# A nanobody against a TonB C-terminal domain-containing protein

The target is a TonB C-terminal domain-containing protein from Gemmatimonadota.

Target sequence: MNRFSAVLLALTALAACEREPVVETAPRQLTPPPFQYPEELWDAGVQGKTVLSIRVNVQGTVDSVKVDTTSGHKGFDSAAVAGTRDLRFAPATRGGAPVARWVVLPVEFQIEPSDSAAKSASDAATP

Starting nanobody, numbered sequentially along the chain: QVQLQESGGGLVQPGGSLRLSCAASGTIIDLLSMGWYRQAPGKERELVASINYDGKTKYAESVEGRFTISRDNVKNTLYLQMNSLKPEDTAMYYCRDSFTGSWGQGTQVTVSS

Predicted complex (target, then binder):
Amino acid sequence: MNRFSAVLLALTALAACEREPVVETAPRQLTPPPFQYPEELWDAGVQGKTVLSIRVNVQGTVDSVKVDTTSGHKGFDSAAVAGTRDLRFAPATRGGAPVARWVVLPVEFQIEPSDSAAKSASDAATP
Amino acid sequence: QVQLQESGGGLVQPGGSLRLSCAASGTIIDLLSMGWYRQAPGKERELVASINYDGKTKYAESVEGRFTISRDNVKNTLYLQMNSLKPEDTAMYYCRDSFTGSWGQGTQVTVSS
Repeated sequence: MNRFSAVLLALTALAACEREPVVETAPRQLTPPPFQYPEELWDAGVQGKTVLSIRVNVQGTVDSVKVDTTSGHKGFDSAAVAGTRDLRFAPATRGGAPVARWVVLPVEFQIEPSDSAAKSASDAATP
Repeated sequence: QVQLQESGGGLVQPGGSLRLSCAASGTIIDLLSMGWYRQAPGKERELVASINYDGKTKYAESVEGRFTISRDNVKNTLYLQMNSLKPEDTAMYYCRDSFTGSWGQGTQVTVSS
């Protein structure tokens, strides 16, 4: 085979060996955060953070949950776990096919400064 | 995936006792509202007992004082202690979690003289 034929075979081999990396995508949240602040903790002015691991299935729903880091308040942890039921995702994909994937989900329960001011006015006499 | 497996049913004489178990996986029963339900032949499924994340319990009037719901957070298992059993307690018993609304397959309790 001459040099020209060798170059042609090399180009054919490159085309045959062209394996693009498998494209993977992470789950993408489709819904707003659905977590409800526990009333007793809101009224007490308590804030907290629960860190979850959640399994997003091929349908884009949460089908398993673990608490990675407790907030120290069962009310927050319970609200975080319960709220994952209402989450919807575009599922993770691998090579364009949906796959189930575990993801870490921090859930923060914070009182905005304006909400805190309104709560303080509610607890005290009208200014 | 959430899985619930009931066990501990059987045949018992009136006045006897049974302890039902519901082993759970894929969820944390200590953080959920959990319940025991029962369905007698020809009747609708009814709540027997429930327990919230804060430990507050509720009972159907027909079982109050005789049945006790509890859980073991280490084993992730819900229990129903049934004392002073009566023939009207005969039913298929199911556990349910509030996370998915899943049901177990049930365990049969039969109280007969």

All structures, and all verdicts on whether a swap strengthens, weakens or preserves binding, are computed rather than measured.

## Trial 1: S98W

After S98W, the predicted affinity for the target is far lower than that of the starting design, which remains the current lead. The binder's S98, in CDR3, makes a backbone hydrogen bond to target R85, whereas the variant has no reliable bound position. Tryptophan may be too bulky for this point in the loop.

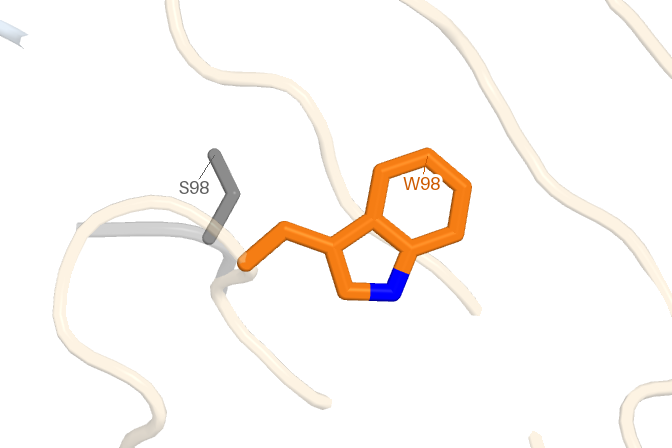
S98W laid onto the earlier pose, with the old side chain gray and the new one orange; target residues, blue in other close-ups, are too distant to be drawn. The close-ups each come from a single predicted structure, whose polar contacts are dashed; the discussion ignores those that don't recur across predictions.

## Trial 2: L32R

From what the model says, L32R likely diminishes binding greatly, and it is dropped. The binder's L32, in CDR1, rests against V81 on a target helix; with arginine, the binder cannot be placed with confidence. A long, charged side chain is probably a poor partner for this nonpolar spot.

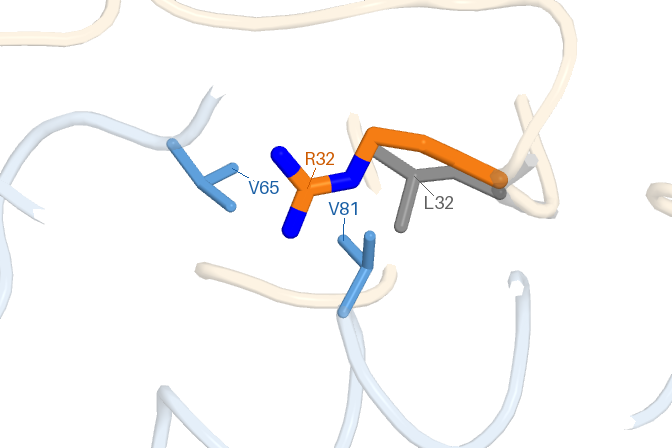
L32R laid onto the earlier pose, with target V65 and V81.

## Trial 3: F99L

In the prediction, F99L probably improves binding, and the variant becomes the current lead. In CDR3, phenylalanine touches target V65, while leucine reaches S64 as well. Binder L31 also gains contact with target V81, and binder T100 with target D63. The more pliable leucine may let both loops settle closer to the surface.

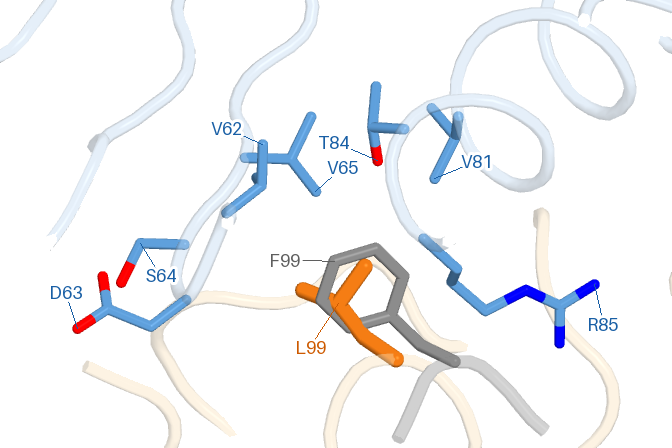
F99L with target V62 to V65, V81, T84 and R85.

## Trial 4: I28T

Carrying I28T, the modelled complex appears far less stable than the current lead, so isoleucine stays. The binder's I28, in CDR1, lies against V65 and K66 of a target strand, while the variant's placement is uncertain. Threonine keeps the branched shape but adds a hydroxyl group, which may be costly to bury there.

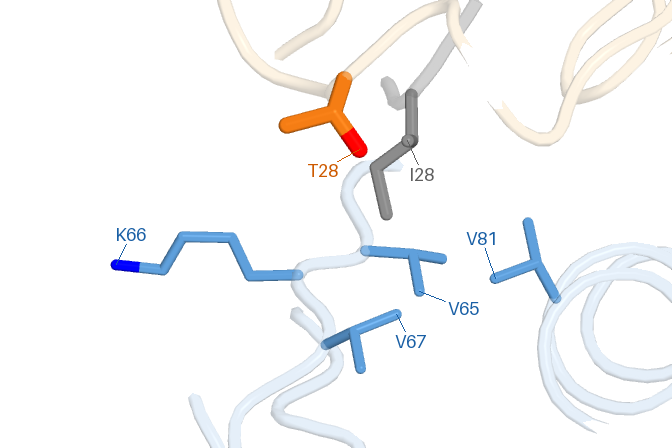
I28T with target V65, K66, V67 and V81.

## Trial 5: I28P and T100L

After I28P and T100L, the computed affinity is far lower, and the pair is set aside. In the current lead, I28 meets target V65 and K66, and T100 in CDR3 meets target D63. No dependable arrangement emerges for the variant. Proline could distort CDR1, but this trial cannot separate the swaps.

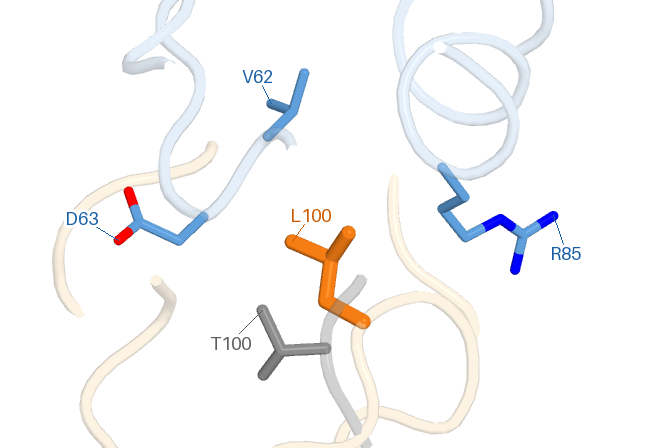
T100L laid onto the earlier pose, with target V62, D63 and R85.

## Trial 6: I28V and S98G

According to the model, I28V with S98G likely enhances binding, and both enter the current lead. The shorter V28 only grazes target V65, K66 and V67 but stays nonpolar. Binder G98 retains the hydrogen bond to target R85, which comes from the backbone and needs no side chain. Binder D30 also gains packing and a backbone hydrogen bond with target K74. Smaller residues may allow the loops to reseat, though neither swap can be credited alone.

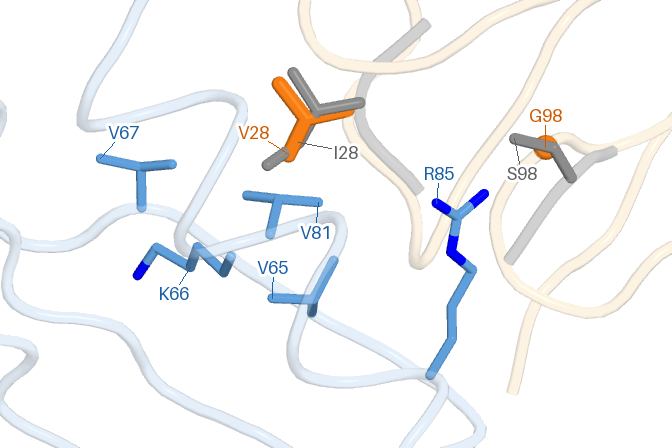
I28V and S98G with target V65, K66, V67, V81 and R85.

## Trial 7: L32V

L32V probably impairs binding, as modelled, and is not kept. Leucine lies against target V81 and A82, whereas valine only brushes V81. Binder D30 loses its backbone hydrogen bond to target K74, and binder L99 its contact with target S64. Valine seems too short to support the fit against the helix.

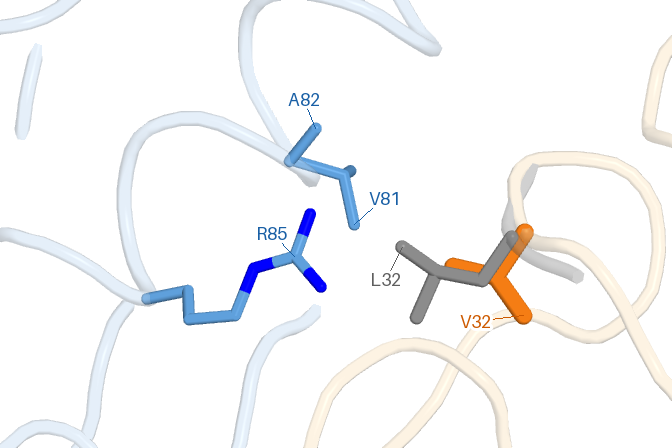
L32V with target V81, A82 and R85.

## Trial 8: L32T

With L32T, the predicted complex appears much less stable than the current lead, which stands. Leucine's contacts with target V81 and A82 give way to an ill-defined binding mode. Threonine is about the size of valine yet fares worse, suggesting that polarity adds a penalty to the loss of reach.

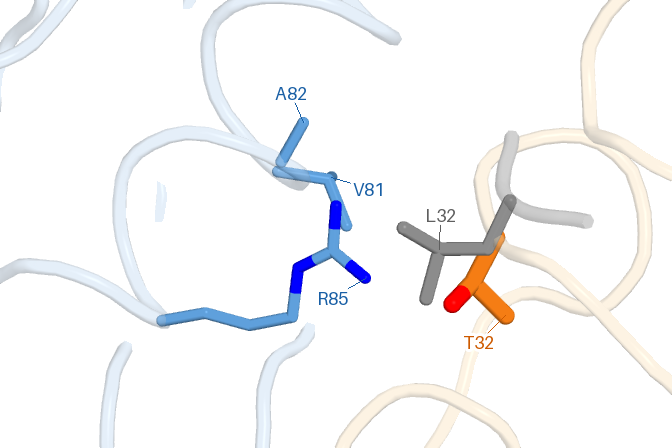
L32T with target V81, A82 and R85.

## Trial 9: L32I and L99W

After L32I and L99W, the predicted affinity is higher, and both swaps are carried forward. Where binder L99 touches target S64 and V65, W99 spans the target's V62, D63, S64 and V65 and the helix residues V81 and R85. It also hydrogen-bonds to target T84 and the backbone of V81. An indole, with its broad face and polar NH, suits such a mixed surface.

Binder I32 has only a glancing contact with target V81, less than leucine has. Binder T100 gains contact with target R85, while binder G98 loses its hydrogen bond to that residue. The contacts suggest tryptophan as the source of the gain, but no variant isolates it.

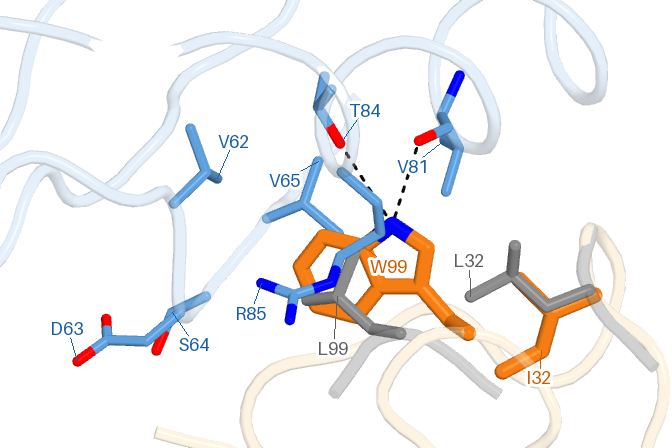
L99W and L32I with target V62 to V65, V81, T84 and R85.

## Trial 10: L31N and Y53L

The model indicates that L31N with Y53L likely diminishes binding sharply, and neither is kept. Binder L31, in CDR1, nestles among target K74, D77, S78 and V81, with a backbone hydrogen bond to S78. Binder Y53, in CDR2, covers target K74, G75 and S78, with a backbone hydrogen bond to K74. The variant finds no convincing position, perhaps because it gives up both a nonpolar side chain and a flat ring against the helix.

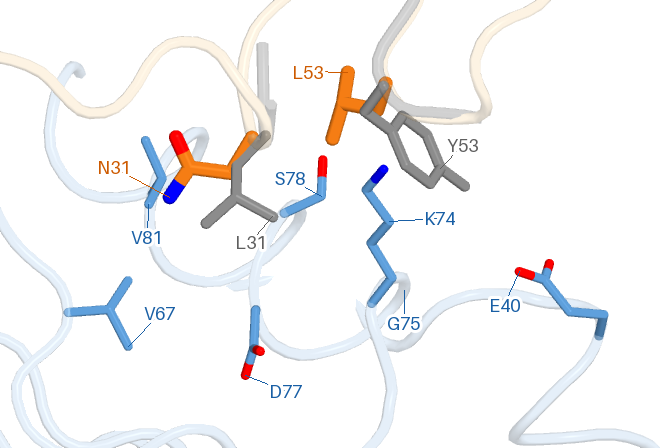
Y53L and L31N laid onto the earlier pose, with target residues including K74, G75, D77, S78 and V81.

## Trial 11: L31S and Y53Q

By the calculation, L31S with Y53Q probably impairs binding severely, so the current lead is unchanged. The packing of leucine and tyrosine around target K74 and S78 has no trustworthy counterpart in the variant. Serine and glutamine offer hydrogen bonds but little hydrophobic surface, which this helix may need. The share of each swap is unknown.

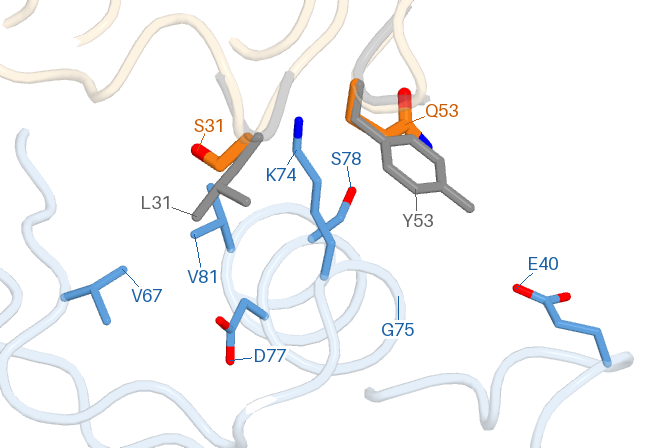
L31S and Y53Q laid onto the earlier pose, with target residues including K74, G75, D77, S78 and V81.

## Trial 12: T100L

Carrying T100L, the modelled complex appears more stable than the current lead and takes its place. Threonine touches target R85, while leucine reaches both D63 and R85, although binder W99 no longer lies against that arginine. Leucine plausibly covers the nonpolar stems of these charged residues. The result casts suspicion on I28P in trial 5, though the surrounding sequence has since changed.

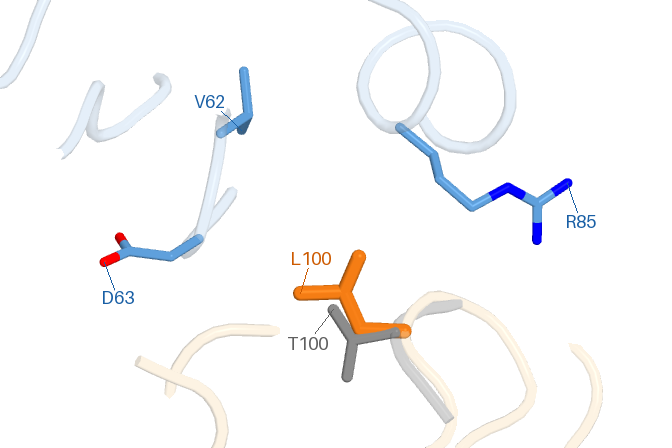
T100L with target V62, D63 and R85.

## Trial 13: D30P

After D30P, the expected affinity is far lower, and the swap is discarded. Binder D30, in CDR1, leans on target K74 and forms a salt bridge with it; the variant has no well-defined bound position. Proline removes the charge, but also restricts the backbone and eliminates its NH group, so the loss need not come from the salt bridge.

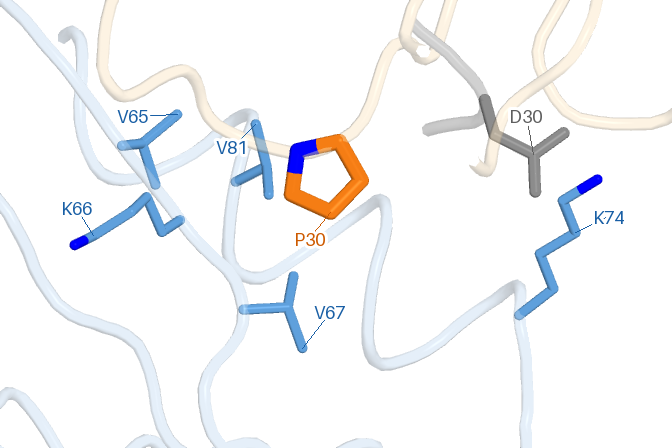
D30P laid onto the earlier pose, with target V65 to V67, K74 and V81.

## Trial 14: Y53F and L100R

From what the model says, Y53F with L100R likely weakens binding greatly, and both are dropped. Binder Y53 lies along target K74, G75 and S78, and binder L100 against target D63 and R85, but the variant's contacts are unresolved. Phenylalanine removes only a hydroxyl, while arginine could repel target R85. Either change may be responsible.

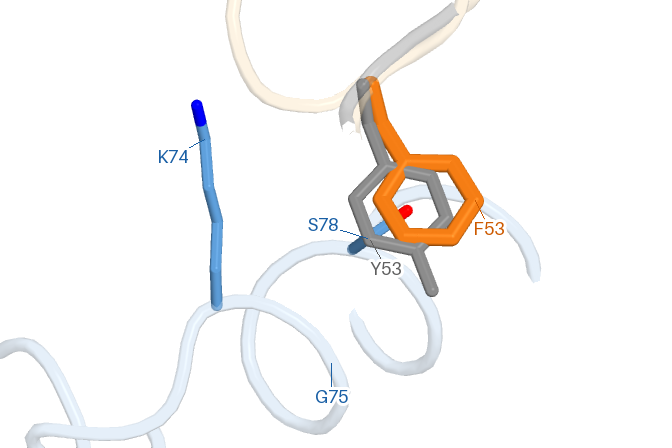
Y53F laid onto the earlier pose, with target K74, G75 and S78.

## Trial 15: L31V

In the model, L31V probably impairs binding, so leucine is retained. Valine keeps the contacts with target D77, S78 and V81 and the backbone hydrogen bond to S78, but no longer reaches K74. Binder Y53 also loses its backbone hydrogen bond to that lysine. Length, as well as nonpolar character, seems to matter here.

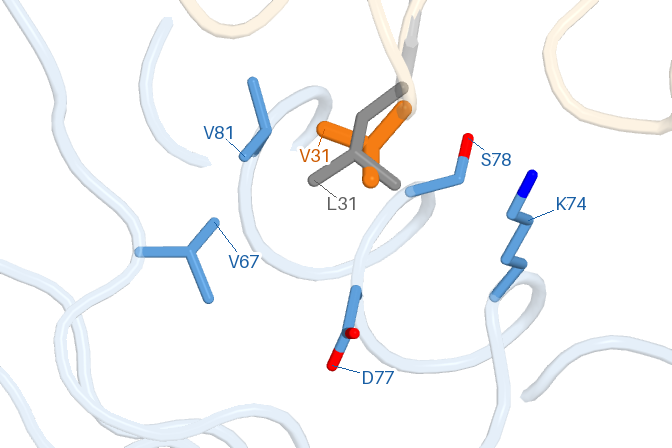
L31V with target V67, K74, D77, S78 and V81.

## Trial 16: D30Y and L100E

With D30Y and L100E, the computed complex appears far less stable than the current lead, and the pair is rejected. Tyrosine cannot form the salt bridge to target K74, and glutamate puts a charge where leucine meets target D63 and R85. Repulsion from D63 or the cost of burying a charge could contribute, but the variant cannot be positioned reliably and neither swap is isolated.

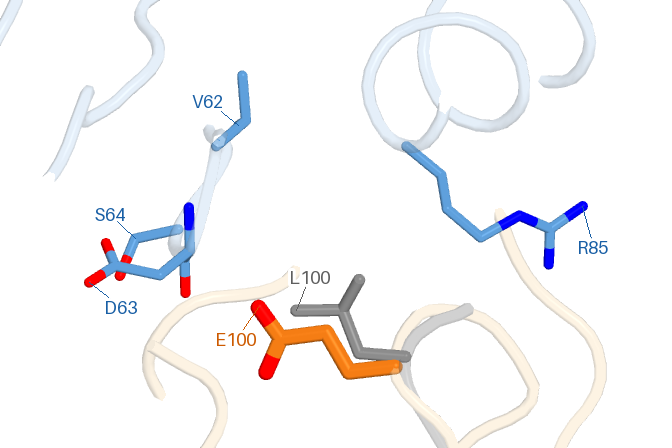
L100E laid onto the earlier pose, with target V62, D63, S64 and R85.

## Trial 17: G26S and G98P

After G26S and G98P, the predicted affinity is much lower, and both glycines stay. Binder G26, in CDR1, hydrogen-bonds backbone to backbone with target V65, while binder G98 only skims target R85. How the variant would sit is unclear. Glycine permits backbone angles that other residues disfavor, so either swap may bend its loop out of shape.

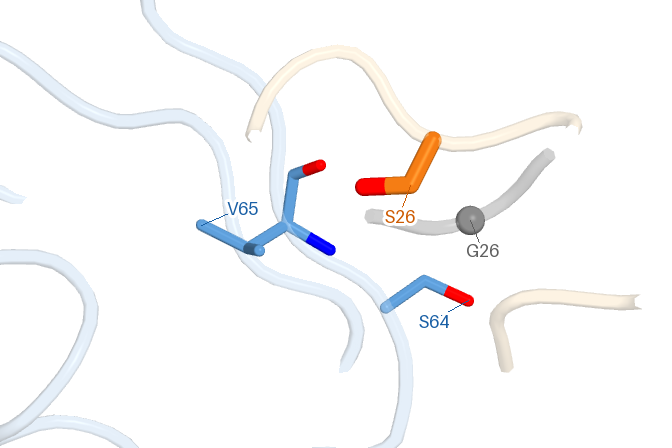
G26S laid onto the earlier pose, with target S64 and V65.

## Trial 18: D30W

As computed, D30W probably makes little or no difference to binding, and the current lead keeps aspartate. Tryptophan gives up the packing and salt bridge with target K74 and finds no lasting contact of its own. Binder L31 loses its contact with that lysine and binder Y53 its hydrogen bond to it, while binder V28 gains packing against target V65 and V67. These changes may offset each other, though the contacts do not clearly explain the tie. The salt bridge seems dispensable, which points to backbone restriction as the problem with D30P.

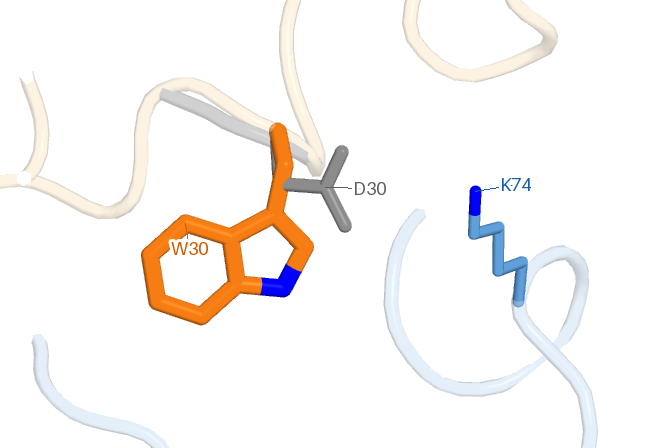
D30W with target K74.

## The final design

The best design is the one from trial 12, predicted to bind far better than the starting nanobody. Relative to the start, it carries I28V, L32I, S98G, F99W and T100L.

Final sequence: QVQLQESGGGLVQPGGSLRLSCAASGTVIDLISMGWYRQAPGKERELVASINYDGKTKYAESVEGRFTISRDNVKNTLYLQMNSLKPEDTAMYYCRDGWLGSWGQGTQVTVSS

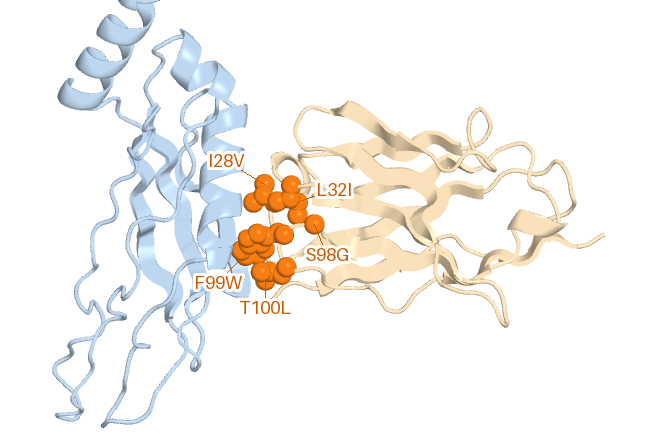
The final complex, with the target pale blue, the binder pale orange and the side chains that differ from the start as orange spheres.

## What this target wants from a binder

The predictions favor a binder that joins backbone hydrogen bonding along the target strand at D63 to V65 with hydrophobic packing on the helix from K74 to R85. Binder Q1 and G26 supply the backbone bonds to the strand. Binder W99 bridges strand and helix with a large aromatic ring that can also hydrogen-bond, and leucine is preferred to threonine beside it at 100. Along the helix, the favored design has the full length of leucine at binder position 31, leucine or isoleucine at 32, and tyrosine at 53, although that tyrosine is never varied alone.

Elsewhere in the binder, the predictions favor a nonpolar residue at 28 and small ones at 26 and 98, while the charge at 30 appears optional. They argue against polar or charged side chains at the packing positions, shortening 31 or 32, bulk at 98 and proline in the contact loops. Some of these cautions rest on paired swaps; the clearest single cases are threonine at 28 or 32, arginine at 32, proline at 30 and tryptophan at 98.